# Mutating a nanobody against a Clostridium PA14 domain-containing protein

The target is a PA14 domain-containing protein from Clostridium, possibly just one domain of it.

Target sequence: MHRSINNVKNENIGYSEEAITNTTNNIQQDFKINIHNGKGFYETGTNNSFWSSLIITAKIFQPQNGVWDIVIRDKSKRNLVVYENHNVVHDKEISFKYKTGLKVNLIIEATWTQTKDTTLCGEISINY

Starting nanobody, numbered sequentially along the chain: QVQLQESGGGLVQAGGSLRLSCAASGNISSFAAAGWYRQAPGKEREFVAGITALGGTKYADSVKGRFTISRDNAKNTVYLQMNSLKPEDTAVYYCAVSRFYGRWKAEDYDYWGQGTQVTVSS

Predicted structure:
Amino acid sequence: MHRSINNVKNENIGYSEEAITNTTNNIQQDFKINIHNGKGFYETGTNNSFWSSLIITAKIFQPQNGVWDIVIRDKSKRNLVVYENHNVVHDKEISFKYKTGLKVNLIIEATWTQTKDTTLCGEISINY
Amino acid sequence: QVQLQESGGGLVQAGGSLRLSCAASGNISSFAAAGWYRQAPGKEREFVAGITALGGTKYADSVKGRFTISRDNAKNTVYLQMNSLKPEDTAVYYCAVSRFYGRWKAEDYDYWGQGTQVTVSS
């Protein structure tokens, strides 16, 4: 079981704690992001090279209320935004296809309109 | 660190057009959000238009249909095309960008330009 690494320094960004489950053609991570001032992030990664497009899926389990803005960046491409969805709610699966180079290192940034701190819990899967 | 420089302001007759540009410098490869705000004398700064990294847009009701925000990612530049200008559009226009997506509130933006004056004569 591999640990997630949260190595981005930003005073408005939470950090994550997760367990990694790796199966035949799936890398799955549960995440817990402390949201500070309405913002937080989680970084995923793999050392695997991929020959085809990846299917990236994610879902939020907690909190059960609210609407989230989700932005996903490719860290290996100077934090290029590769996905955005501004209407993400509890238990709604988001999914996108992403063709990348040799390495997958994604940053998931989450924001919402609430000013109170909270903990955002969910999962992300990289399917190949 | 990002620095923003607006250009394209000036004096124009009512009914005319101007195109504002906001060139970003610094080391950020992309922003989650960018916007234009304006401030007339004696008034609070107000939202004009905003654009997300992948092209979602929002406009204030007072400019909808007349102004168009756009983004050139290769040049790291944001534009505001202003058509059918009215005297009430007279203001200092400010460009702003944010690392994180905000809900178009001024406090959600990380970097601001110095502003450019737009004056619309009747």

All structures and binding changes described here are computational predictions, and none was checked by experiment.

## 1. F100M + Y101Q

The first mutant replaced neighboring aromatic residues in the nanobody's CDR3. F100 had rested against the target's K39 and E109, while Y101 lay against D69 and H86 and made a backbone hydrogen bond to T111.

Predicted binding was reduced, and the starting design remained the baseline. The model could not place the mutant reliably. Trading flat rings for flexible chains may have cost packing, but either mutation could have been responsible.

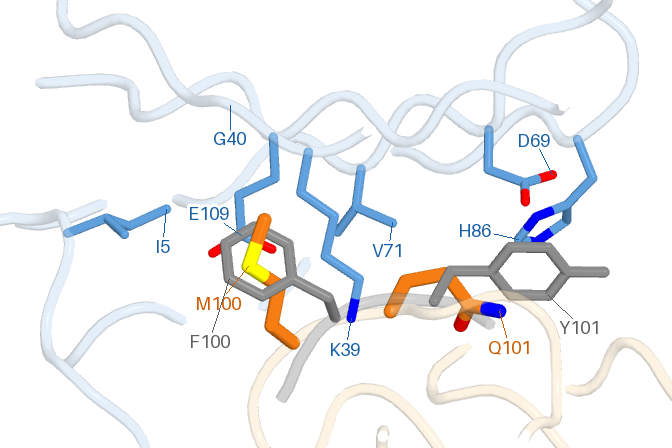
F100M + Y101Q near target K39, D69, H86 and E109, with old side chains in gray, new ones in orange and target residues in blue. The close-ups each come from a single predicted structure, whose polar contacts are dashed; some don't hold up in repeat predictions, and the text doesn't count them.

## 2. L54R + G55K

In CDR2, L54 touched the target's V81, Y83 and E84, with a backbone hydrogen bond to E84. Its neighbor G55 only grazed E84.

This pair was predicted to bind worse and was dropped. No dependable binding arrangement emerged. Positive charges might seem a good match for E84, but V81 and Y83 offer a largely nonpolar surface that probably suits leucine better. The glycine's loss may also have mattered.

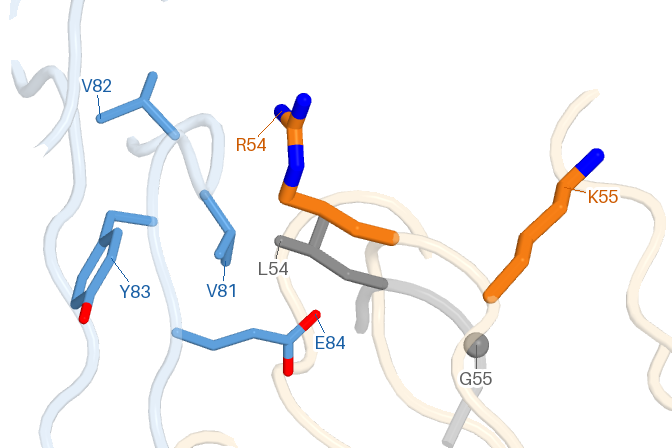
L54R + G55K beside target V81, Y83 and E84.

## 3. R103K

R103, in CDR3, formed a salt bridge with the target's D69 and leaned against T113. Lysine kept the positive charge on a slightly shorter side chain.

The mutant was inferior by the score, so arginine stayed. Its position on the target was uncertain. Charge alone apparently was not enough: arginine's flat guanidinium group reaches farther and can offer a carboxylate a pair of hydrogen bonds.

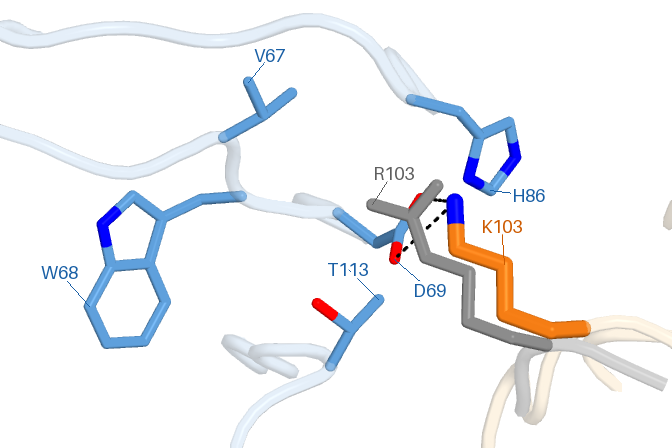
R103K with target D69, H86 and T113.

## 4. A53S

The methyl group of A53, in CDR2, sat against the target's V81. Serine added a hydroxyl to it.

By the model, this mutant was less likely to bind, and it was set aside. There was no trustworthy complex to inspect. One plausible explanation is that a hydroxyl pressed against valine gives up water without gaining a hydrogen-bond partner.

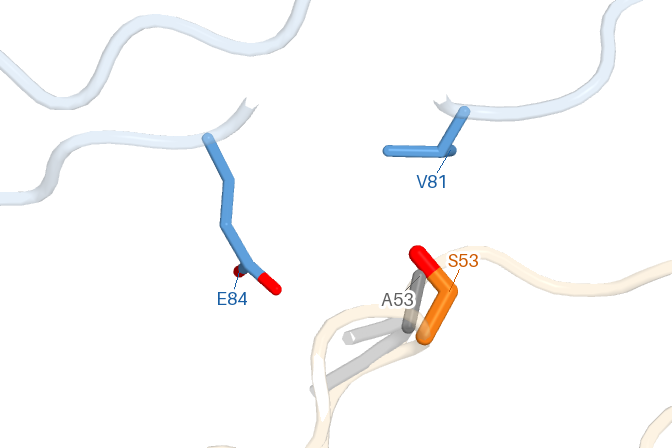
A53S near target V81 and E84, with the mutant superimposed on the baseline's pose.

## 5. R103W

Tryptophan put a broad, neutral ring system where the nanobody's R103 had paired with target D69 and touched T113.

Predicted binding fell, leaving the baseline as it was. The model did not settle on a convincing pose. Together with the lysine result, this suggests that the site needs arginine's combination of charge and shape, which bulk cannot replace.

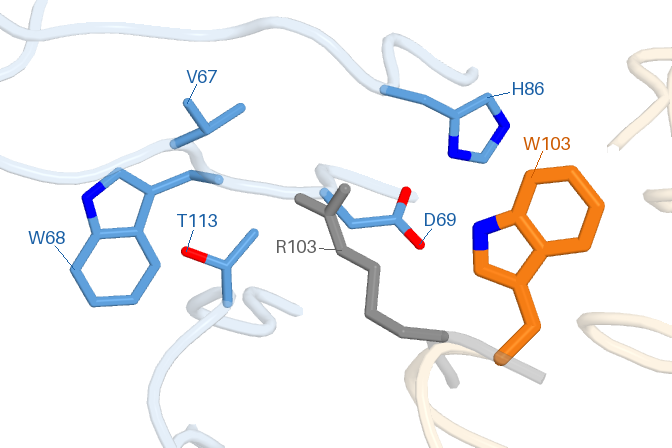
R103W among target V67, D69 and T113.

## 6. R99Y

CDR3 residue R99 held the target only through a backbone hydrogen bond to R73. Its side chain had no steady partner.

With tyrosine there, predicted binding improved greatly, and R99Y became the baseline. Y99 kept the backbone bond, added hydrogen bonds to the target's R73, N79 and E109, and packed against R73 and E109. Elsewhere, the nanobody's D108 gained a salt bridge to target K39.

Tyrosine probably suits this spot because its ring can lie along charged side chains while its hydroxyl both donates and accepts hydrogen bonds. Removing a positive charge near R73 may have helped too.

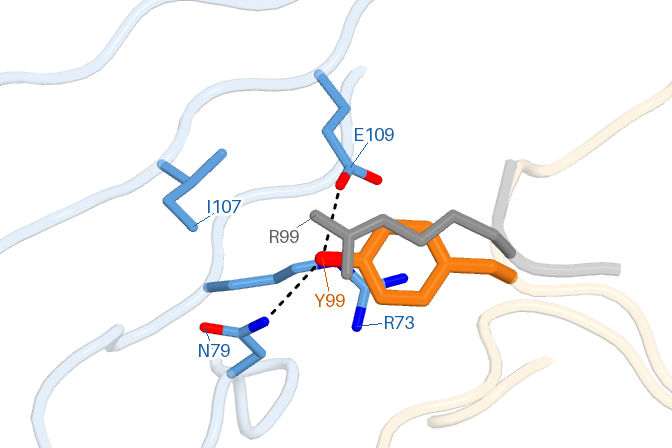
R99Y with target R73, N79, I107 and E109.

## 7. K58N + F100W

K58, in CDR2, had no lasting contact with the target. F100, in CDR3, rested on the target's K39 and E109.

The double mutant was predicted to bind better, and both mutations joined the baseline. W100 retained those contacts and extended to target G40 and T111, while N58 stayed out of contact. The salt bridge from nanobody D108 to target K39 disappeared.

Glycine leaves open space on a strand, which the larger ring could plausibly cover. That makes F100W the likelier contributor, although neither mutation was tested alone.

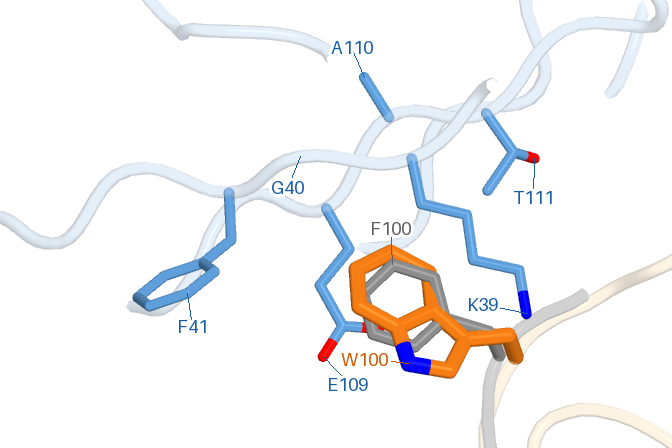
F100W over target K39, G40, E109 and T111.

## 8. T52S

In CDR2, T52 hydrogen-bonded to the target's E84 and also packed against it. Serine kept the hydroxyl and removed the methyl group.

Predicted binding was essentially unchanged, and the baseline kept threonine. S52 preserved the hydrogen bond but lost the packing, which suggests that the methyl group contributes little.

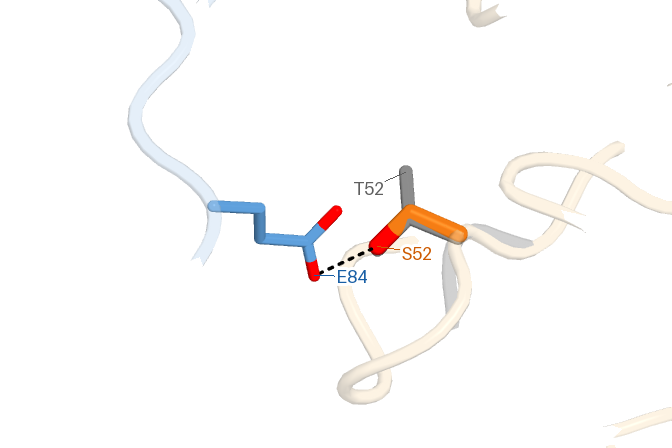
T52S beside target E84, with the baseline nanobody superimposed on the mutant's pose.

## 9. G102N

G102 sat between Y101 and R103 in CDR3 and made no persistent contact with the target.

Asparagine was superior by the score, so G102N was carried forward. N102 had no steady target partner either, and the contacts do not explain the gain. Replacing a flexible glycine might help hold the loop in shape, but that is conjecture.

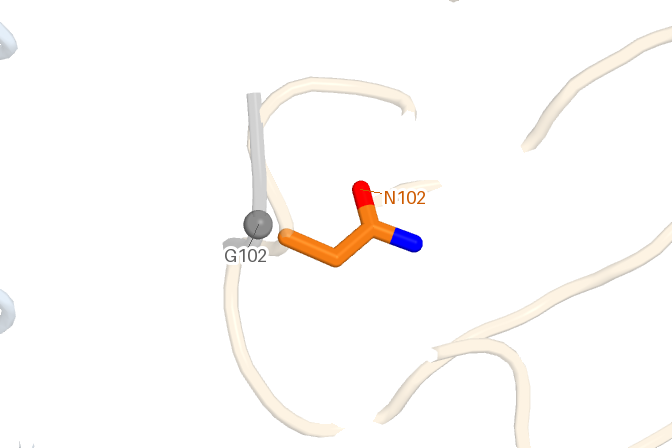
G102N, with no target residue close enough to be drawn.

## 10. Y101Q

This time the glutamine mutation came alone. In the current baseline, the nanobody's Y101 lay against target D69 and H86.

The model rated the mutant less likely to bind, and tyrosine was retained. Q101 still touched both residues, so no lost partner accounts for the decline. A broad, rigid ring may simply fit that surface better than a flexible amide.

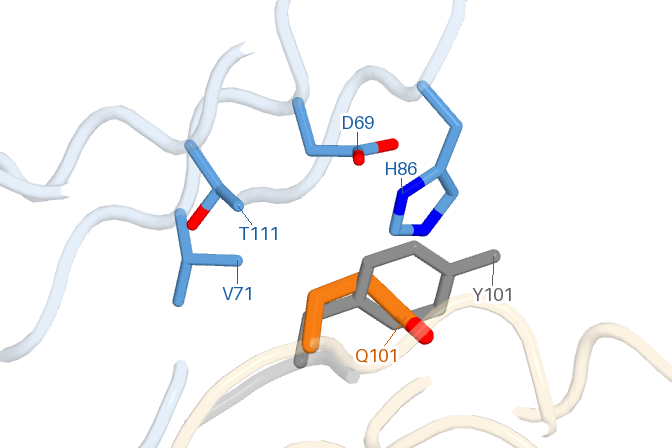
Y101Q with target D69, V71 and H86.

## 11. L54I

Isoleucine has the same atoms as leucine but branches closer to the backbone. The nanobody's L54 spanned target V81, Y83 and E84 and made a backbone hydrogen bond to E84.

Predicted binding was reduced, and L54 stayed. I54 kept the hydrogen bond and the packing on E84 but no longer reached V81 or Y83. Shape therefore seems to matter here as well as hydrophobicity.

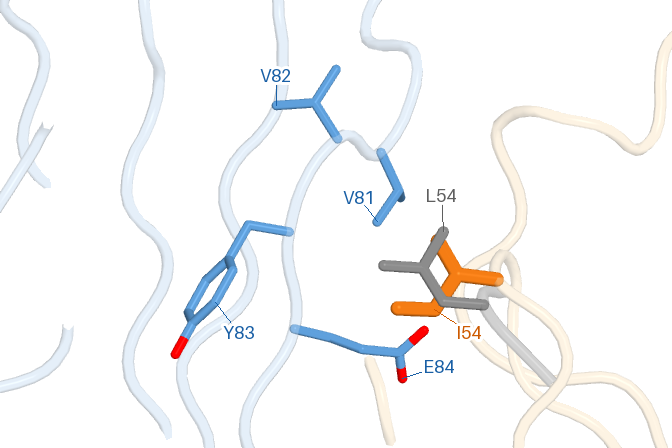
L54I against target V81, Y83 and E84.

## 12. Y101T

Threonine offered a short, branched side chain with a hydroxyl in place of Y101, the CDR3 ring that covered target D69 and H86.

It scored as inferior to the baseline and was not kept. T101 touched the target's D69 and V71 but lost H86. It was probably too short to cover the same surface, and the valine contact did not appear to compensate.

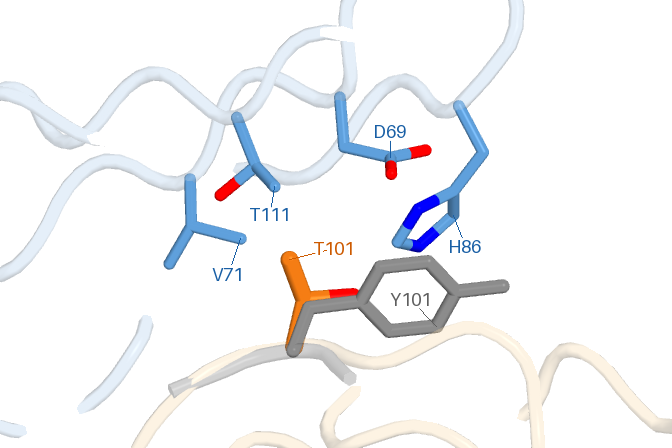
Y101T near target D69, V71 and H86.

## 13. Y101G

Glycine removed the nanobody's Y101 side chain altogether, and with it the ring lying against target D69 and H86.

This mutant was predicted to bind much worse and was discarded. G101 only brushed the target's D69 and T111, and the effects spread. Nanobody Y99 lost its hydrogen bond to E109, while R103 lost its salt bridge to D69 and ended up near the like-charged K39.

The nanobody's T52 gained a contact with H86, and N102 a backbone hydrogen bond to D69, but these were apparently poor substitutes. The tyrosine may help position the rest of CDR3.

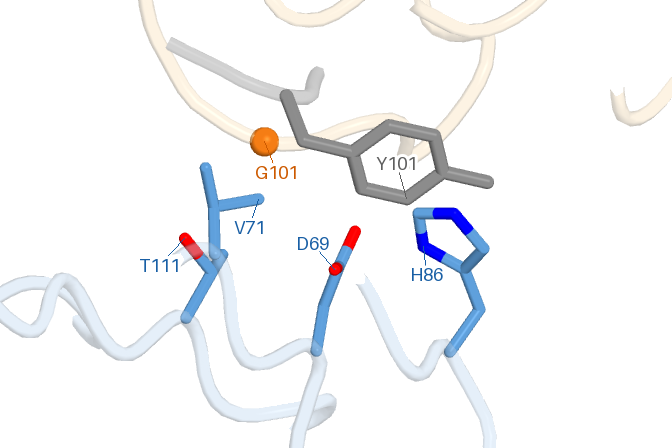
Y101G with target D69, H86 and T111.

## 14. R103A

Alanine cut the nanobody's R103 back to a methyl group, removing the side chain that bridged to target D69 and touched T113.

Predicted binding dropped sharply, so the baseline was unaltered. The mutant could not be placed with confidence. As with lysine and tryptophan, the likely cause was the loss of arginine's particular fit to D69.

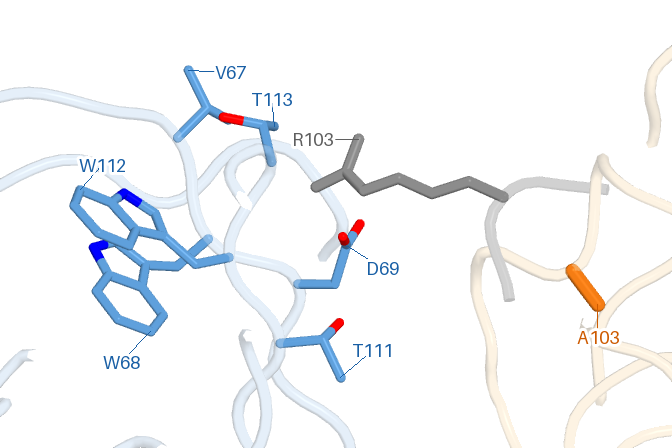
R103A near target V67, D69 and T113, with the mutant superimposed on the baseline's pose.

## 15. A53M + Y99L

A53 in CDR2 made a compact contact with target V81. Y99 in CDR3 packed against target R73 and hydrogen-bonded to R73, N79 and E109.

By the model, the pair was far less likely to bind, and neither mutation was adopted. No credible pose was found. Leucine cannot make tyrosine's side-chain hydrogen bonds, and methionine may have crowded V81, but their effects cannot be separated.

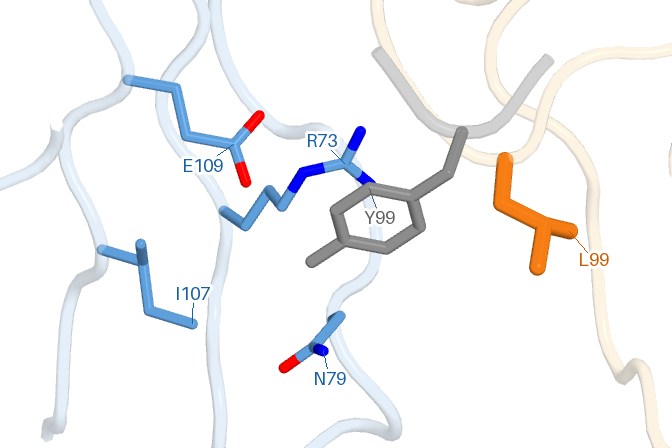
Y99L near target R73, N79 and E109, with the mutant superimposed on the baseline's pose.

## 16. Y101K

Lysine brought a positive charge to CDR3 position 101, where tyrosine had rested on the target's acidic D69 and on H86.

The mutant was markedly inferior by the score and went no further. Its placement was too uncertain to assign contacts. D69 already had a partner in the nanobody's R103, so another positive charge may have offered little in return for the ring.

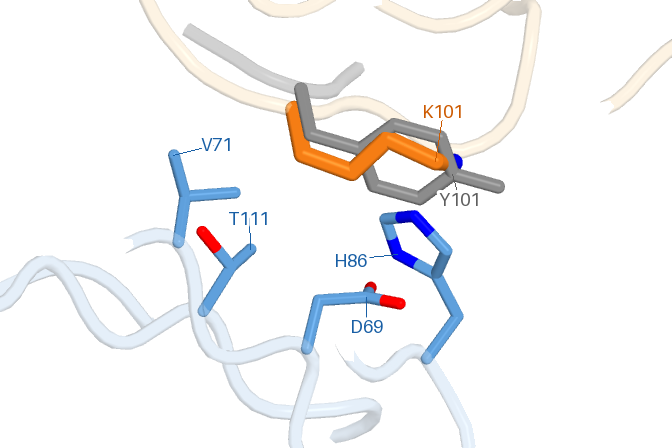
Y101K beside target D69, V71 and H86.

## 17. Y101R

Arginine is also positive, but its flat tip can stack somewhat like a ring. It replaced the same nanobody tyrosine against target D69 and H86.

Predicted binding was greatly reduced, and Y101 remained. Again the model gave no reliable complex. A planar group on a long, charged, flexible chain seems unable to stand in for the aromatic ring.

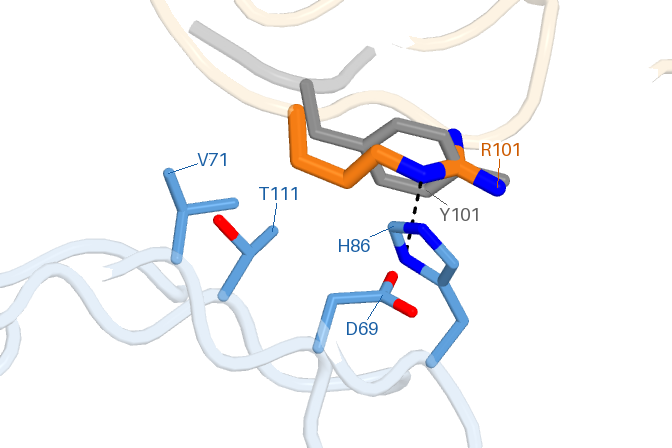
Y101R near target D69, H86 and T111.

## 18. Y101N

Asparagine put a short, neutral amide where the nanobody's Y101 had touched target D69 and H86.

The mutant was predicted to bind far worse and was not retained. Yet N101 packed against the target's D69, V71 and H86 and hydrogen-bonded to H86. Nanobody T52 also reached H86, and W100 reached target I13. These contacts do not explain the decline, though it fits a preference for tyrosine's ring over every replacement tried.

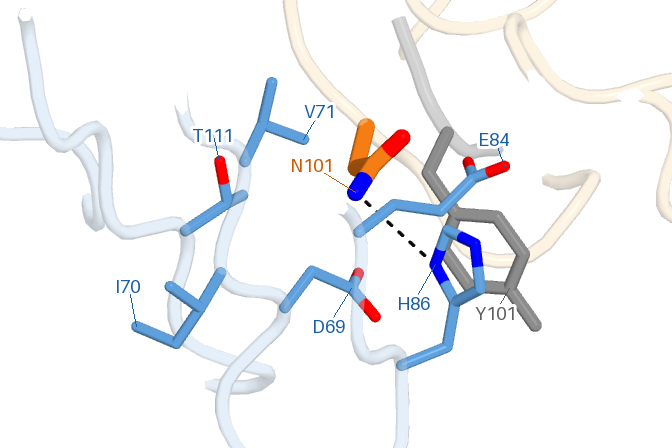
Y101N with target D69, V71, E84 and H86.

## What this target wants from a binder

The best design came from mutant 9 and carried K58N + R99Y + F100W + G102N. It was predicted to bind much better than the starting nanobody, with moderate confidence in the modelled interface.

Final sequence: QVQLQESGGGLVQAGGSLRLSCAASGNISSFAAAGWYRQAPGKEREFVAGITALGGTNYADSVKGRFTISRDNAKNTVYLQMNSLKPEDTAVYYCAVSYWYNRWKAEDYDYWGQGTQVTVSS

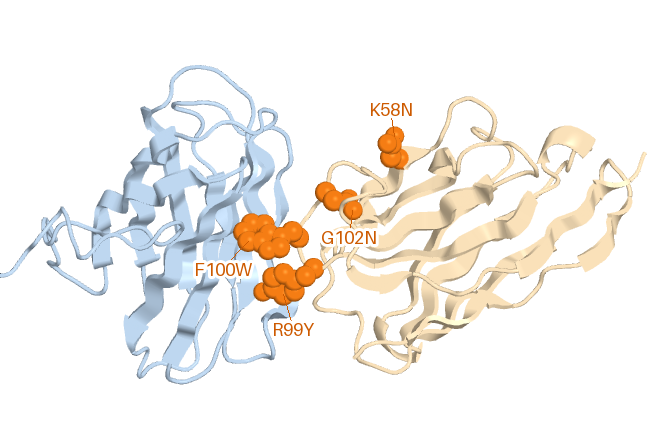
The final complex, with the target in pale blue, the nanobody in pale orange and side chains that differ from the start as orange spheres.

The predictions favor an aromatic stretch in CDR3, laid across a largely polar face of the target's strands. Nanobody position 99 suits tyrosine, which hydrogen-bonds to target R73, N79 and E109. Position 100 accommodates tryptophan over K39, G40, E109 and T111, although its gain came together with K58N. Position 101 prefers tyrosine against D69 and H86, and position 103 prefers arginine paired with D69. Asparagine is favored over glycine at 102, for reasons the contacts do not show.

In CDR2, the model favors small, nonpolar A53 against target V81 and leucine at 54 across V81, Y83 and E84. Either threonine or serine at 52 supplies a hydrogen bond to E84. In CDR1, N27 touches target R78, and S30 touches N79 and makes a backbone hydrogen bond to R73, but neither position was varied.

The predictions argue against small, amide or positively charged replacements for the nanobody's Y101, and against lysine, tryptophan or alanine at 103. They also disfavor serine at 53, isoleucine at 54 and paired positive charges at 54 and 55. At these positions, matching a side chain's shape appears to matter as much as matching its charge or hydrophobicity.